The target is an HTH araC/xylS-type domain-containing protein from Actinomycetes.

Target sequence: MVSVILDFIDLHLTDADLSPKTIARAHHISVRYLHRLFKEGGTTVGRWIQHRRLEGCRRALTFRRWENVTIGAVANRWGFQSAAHFSRVFRAAYGMSPQEWRETVGHGCQPIRG

Starting nanobody, numbered sequentially along the chain: QVQLVESGGGLVQAGGSLRLSCAASRRLPEFAFMAWFRQAPGKEREFVAKIQVVGGTTTYGDSVKGRFTISRDNAEYLVYLQMDSLKPEDTAVYYCAAGGAPIGFYHSLYFEYWGQGTQVTVSS

All structures and outcomes here were computed, so effects on binding are predictions rather than measurements.

The first mutant combined R27V in CDR1 with Y110R in CDR3. R27 had rested against target C109, while Y110 had hydrogen-bonded to target T43 and lain against W48 and H51. The mutant ranked far worse than the starting design, which remained the current lead. No reliable binding mode emerged, perhaps because arginine was a poor substitute for a ring on that aromatic surface.

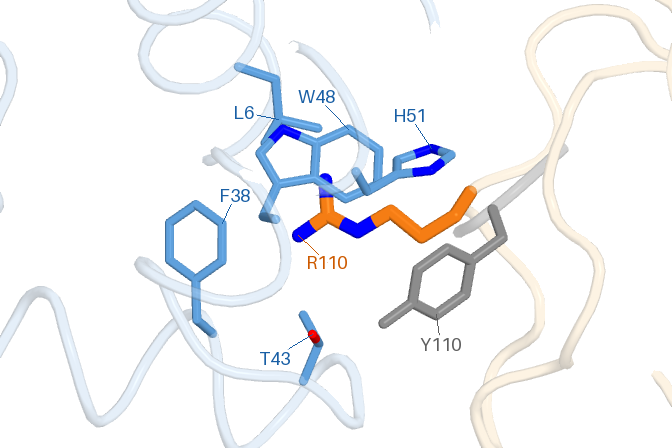
Y110R laid onto the starting pose near target T43, W48 and H51, with the old side chain gray, the new one orange and target residues blue. These views use one predicted model apiece and draw its polar contacts as dashes; the discussion ignores those that don't recur across predictions.

Next came F31E, F33A and Y113D. F31 had grazed target R58, F33 had leaned on target Y94, and Y113 had no consistent partner. The modelled interface deteriorated sharply, with no dependable placement of the nanobody. Removing three aromatic rings may have cost both target contact and internal support for the loops.

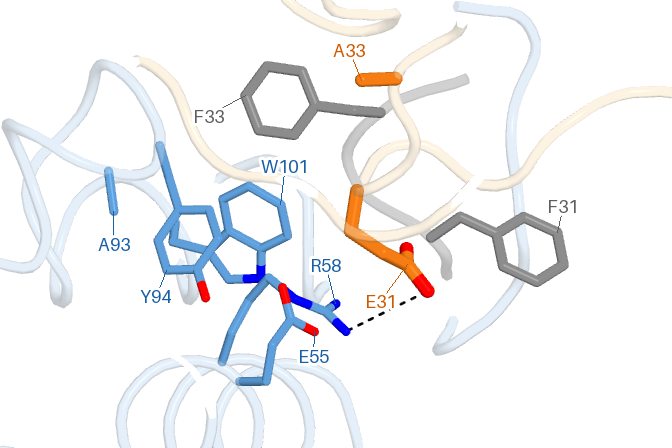
F31E and F33A with target R58, A93 and Y94.

R27F, A32Y and P102I altered residues that had touched target C109, R58, and H51 and A93, respectively. This mutant scored far below the lead and could not be docked with confidence. Tyrosine may have crowded the small alanine's site, or losing proline may have loosened CDR3.

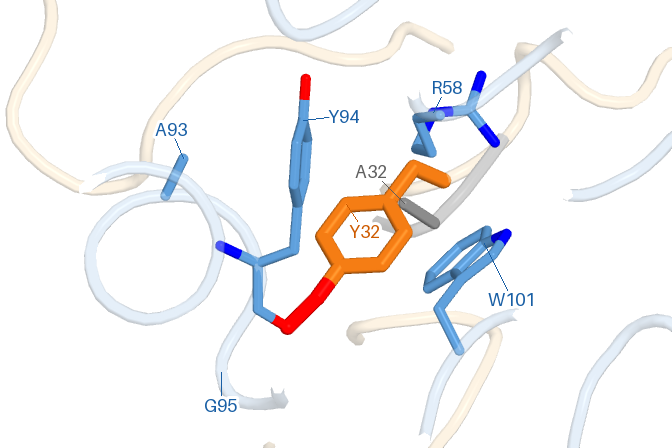
A32Y with target R58, Y94 and W101.

G100N, P102S and Y110F all lay in CDR3. G100 had brushed target H51, E55 and Y94, P102 had met H51 and A93, and Y110 had hydrogen-bonded to T43. The set was predicted to destabilize the complex greatly, leaving the pose uncertain. Phenylalanine lacks the hydroxyl for that bond, but replacing glycine and proline could also have reshaped the loop.

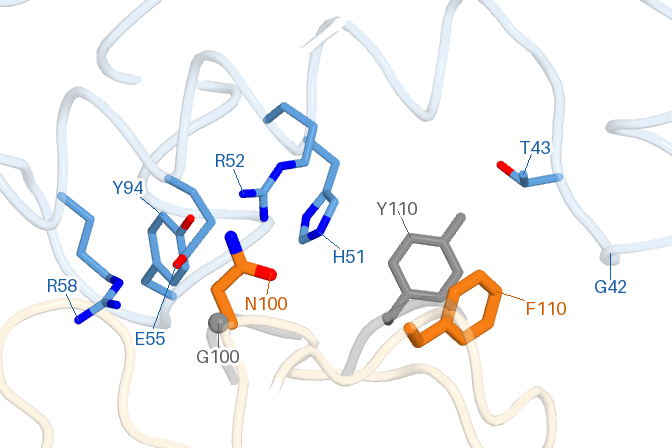
Y110F and G100N laid onto the starting pose near target T43, H51, E55 and Y94.

F31V and G100L changed two lightly engaged residues, and Y110D replaced the ring beside target T43, W48 and H51. The mutant ranked far worse and had no trustworthy pose. Burying aspartate against tryptophan would be costly, although the other mutations could also have been responsible.

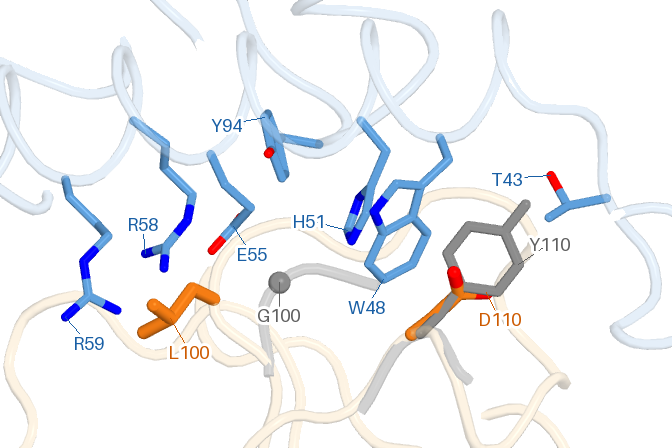
Y110D and G100L laid onto the starting pose near target W48, H51 and E55.

E30Q, F31V and P102A followed. E30 had made a backbone hydrogen bond to target R58, F31 had skimmed the same arginine, and P102 had sat against H51 and A93. The modelled interface deteriorated badly, and no convincing complex formed. Glutamine could in principle keep a backbone bond, so the old contacts did not single out a cause.

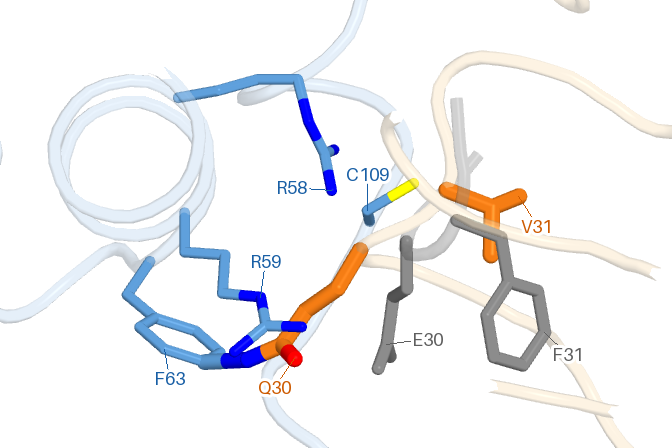
E30Q and F31V with target R58, R59 and F63.

Another mutant carried F33P, I103L and Y110F. F33 had touched target Y94 and Y110 had bonded to T43, while I103 had lain against A93 and Y94, sharing a backbone-to-backbone hydrogen bond with A93. It scored far below the lead, without a settled pose. Proline may have distorted the end of CDR1. None of the mutations so far was carried forward.

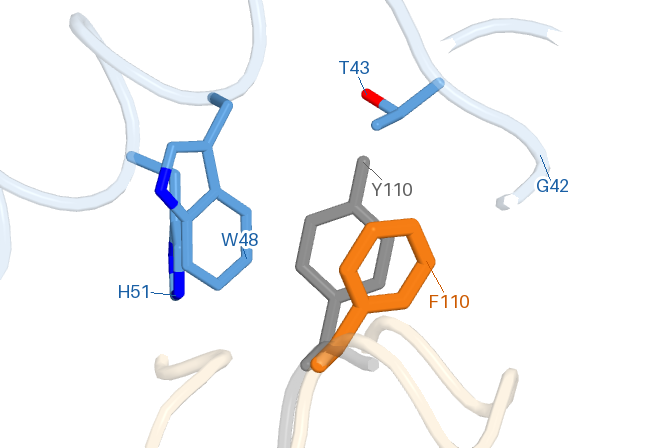
Y110F laid onto the starting pose near target T43, W48 and H51.

H107Q and L109I were then tried in CDR3. H107 had contacted target G41 and G42, hydrogen-bonding to the G41 backbone, and L109 had rested on target W48. The modelled interface improved, and this mutant became the current lead. Q107 kept only the G42 contact and binder F33 lost Y94, but I109 reached target L6 as well as W48. Better coverage of this hydrophobic patch plausibly outweighed the losses, though neither mutation was tested alone.

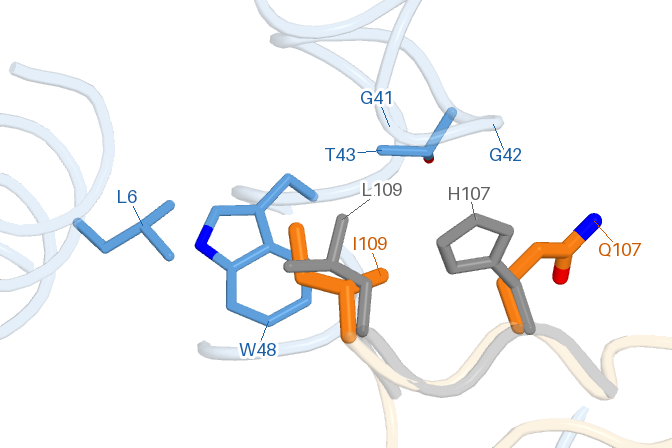
L109I and H107Q with target L6, G42 and W48.

A101G, I103L and E112D were added to this lead. A101 had only brushed target H51 and A93, I103 had engaged A93 and Y94, and E112 now merely grazed R52. The mutant ranked worse and was dropped. D112 formed a salt bridge with R52 but approached the like-charged target E55, and L103 held A93 while losing Y94. These drawbacks apparently outweighed new CDR1 contacts with target R58, F63 and Y94.

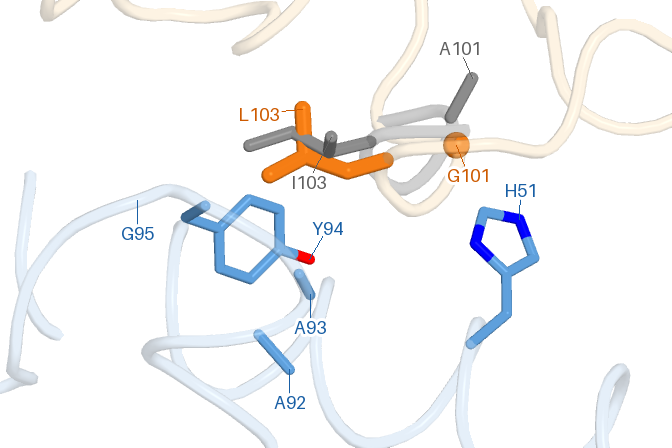
I103L and A101G with target H51, A93 and Y94.

I103L and E112D were also tested as a pair, changing the same residues beside target A93, Y94 and R52. They were predicted to destabilize the complex and were not kept. Again L103 lost Y94, and D112 sat between attraction to R52 and repulsion from E55. A101G was therefore not needed for a decline.

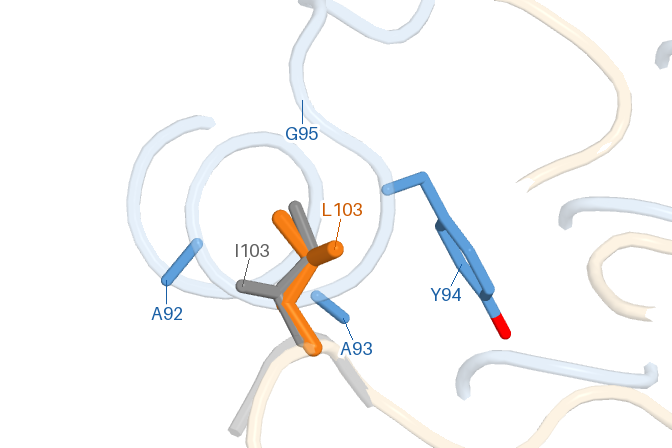
I103L with target A93 and Y94.

The next mutant combined A32P, G100Y and I103V. In the lead, A32 touched target R58 and Y94, G100 lay lightly against H51, E55 and Y94, and I103 held A93 and Y94. It scored far below the lead, and its placement was unreliable. Proline's constrained backbone or tyrosine's bulk may not have fitted where small residues had approached the target helices.

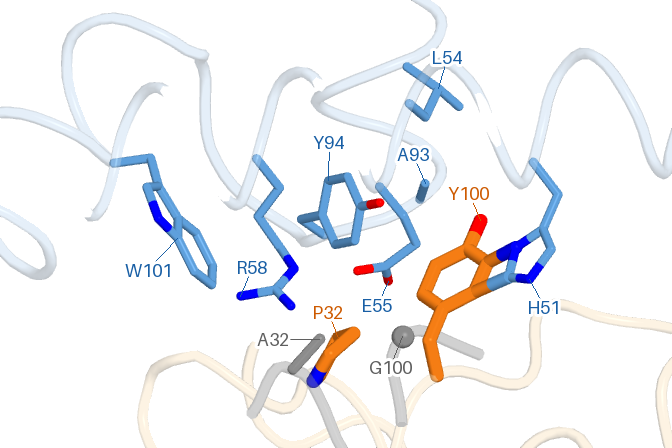
G100Y and A32P with target H51, E55, R58 and Y94.

A101G and I103L were then paired, altering the light touch on target H51 and A93 and the firmer hold on A93 and Y94. The modelled interface deteriorated, so the lead stood. Binder E30 gained target F63 and G100 gained a backbone hydrogen bond to H51, but L103 once more missed Y94. That recurring loss suggested that isoleucine's branching near the backbone suited this site better than leucine's shape.

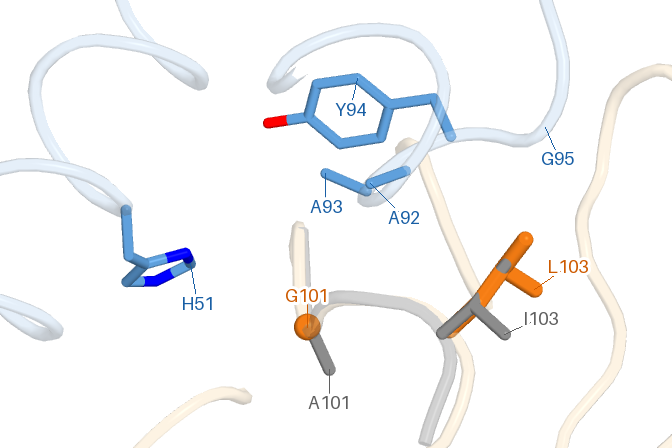
I103L and A101G with target H51, A93 and Y94.

G55I changed a CDR2 glycine with no lasting target contact, alongside I103L at the A93 and Y94 site. This mutant ranked far worse and yielded no credible pose. Leucine had accompanied every setback since the lead changed except one, but the contacts did not explain why this drop was so large.

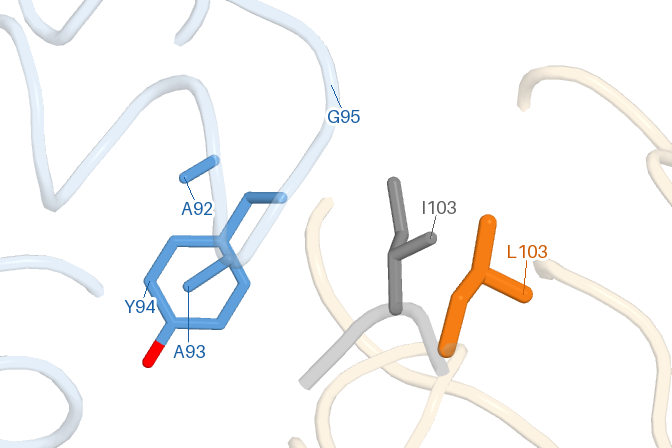
I103L laid onto the lead's pose near target A93 and Y94.

E30S, F105H and E112T replaced a residue whose backbone bonded to target R58 and two that grazed R47 and R52, respectively. The set was predicted to destabilize the complex severely, with no well-defined pose, and was discarded. Removing two acidic side chains may have weakened attraction to this arginine-rich surface, and histidine also made position 105 more polar.

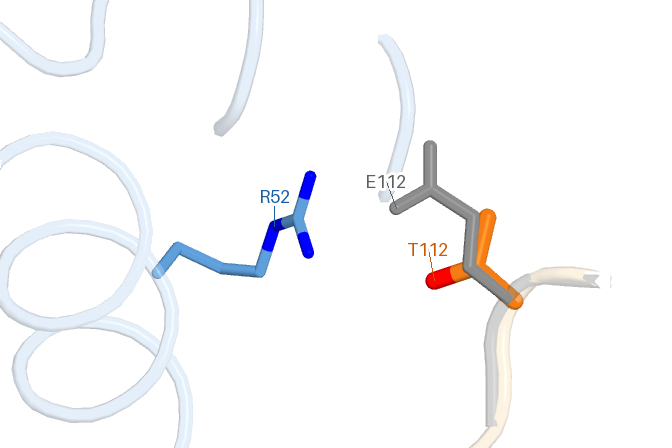
E112T laid onto the lead's pose near target R52.

P29S, G55I and Y113F came next. P29 had skimmed target W101 and V105, G55 had no regular partner, and Y113 had brushed R59. The mutant scored far above the current lead and replaced it. I55 settled against target G95 and M96, and binder V54 gained T104, while S29 made only glancing contacts and F113 no consistent ones. The enlarged hydrophobic contact from CDR2 was the likeliest reason, although it was not isolated. G55I was evidently not harmful in every combination.

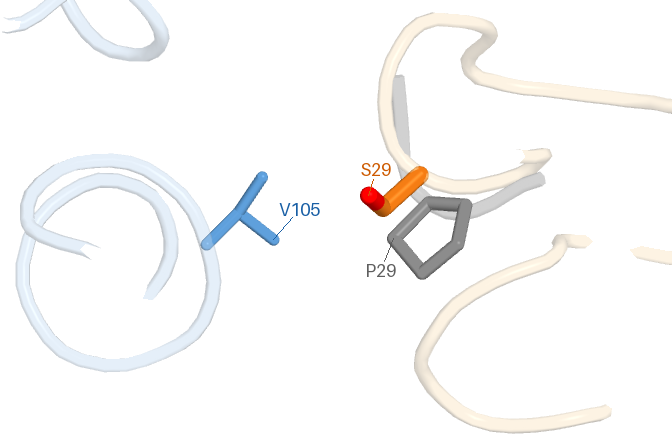
P29S with target V105.

F105W, Q107R and E112D were made on this lead, in which F105 lay against target R47, Q107 touched G42 and hydrogen-bonded to its backbone, and E112 formed a salt bridge with R59. The mutant ranked better and became the lead. The pose shifted, and W105 nestled among target V2, L6, F38, G41, T43 and W48. R107 had no stable contact, and D112 paired with R52, still close to E55. Binder A101 gained a backbone hydrogen bond to H51 and contact with A93, while I103 traded its A93 bond for contact with W48. The P102 contact with A93 and the V54 contact with T104 disappeared. Burying the large indole ring probably paid for these losses, though the three mutations were not separated.

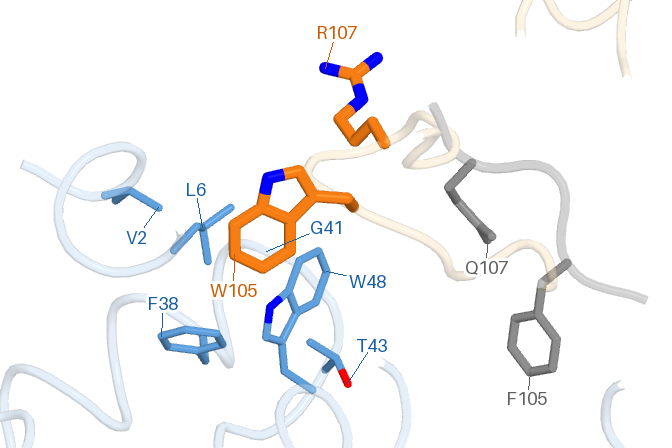
F105W and Q107R, with the old binder laid onto the new pose, near target V2, L6, F38 and W48.

This mutant was the best design overall, ranking far better than the start, with a confidently predicted interface. It carried P29S, G55I, F105W, H107R, L109I, E112D and Y113F.

Final sequence: QVQLVESGGGLVQAGGSLRLSCAASRRLSEFAFMAWFRQAPGKEREFVAKIQVVIGTTTYGDSVKGRFTISRDNAEYLVYLQMDSLKPEDTAVYYCAAGGAPIGWYRSIYFDFWGQGTQVTVSS

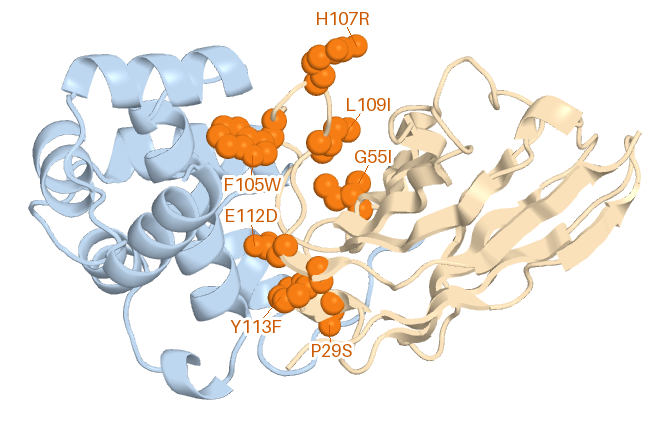
The final complex, with the target pale blue, the binder pale orange and side chains that differ from the start as orange spheres.

For this target, the predictions favor covering two largely hydrophobic areas. One, around target L6, F38 and W48, suited a large aromatic at binder position 105, with I103 and Y110 also against W48 and Y106 hydrogen-bonding to the L37 and G41 backbones. The other, spanning target Y94 to V105, suited aliphatic residues at binder positions 54 and 55, with Q52 bonding to the Y94 backbone. Between them, small A32 and A101 fitted against Y94, and the backbones of binder E30 and A101 bonded to target R58 and H51. An acidic residue at 112 could pair with R52, although nearby E55 may limit its value.

The predictions argue against leucine at binder position 103. They also suggest caution over bulky residues at 32 or 100 and over replacing F31, F33, P102 or Y110, though each of these was tested only alongside other mutations.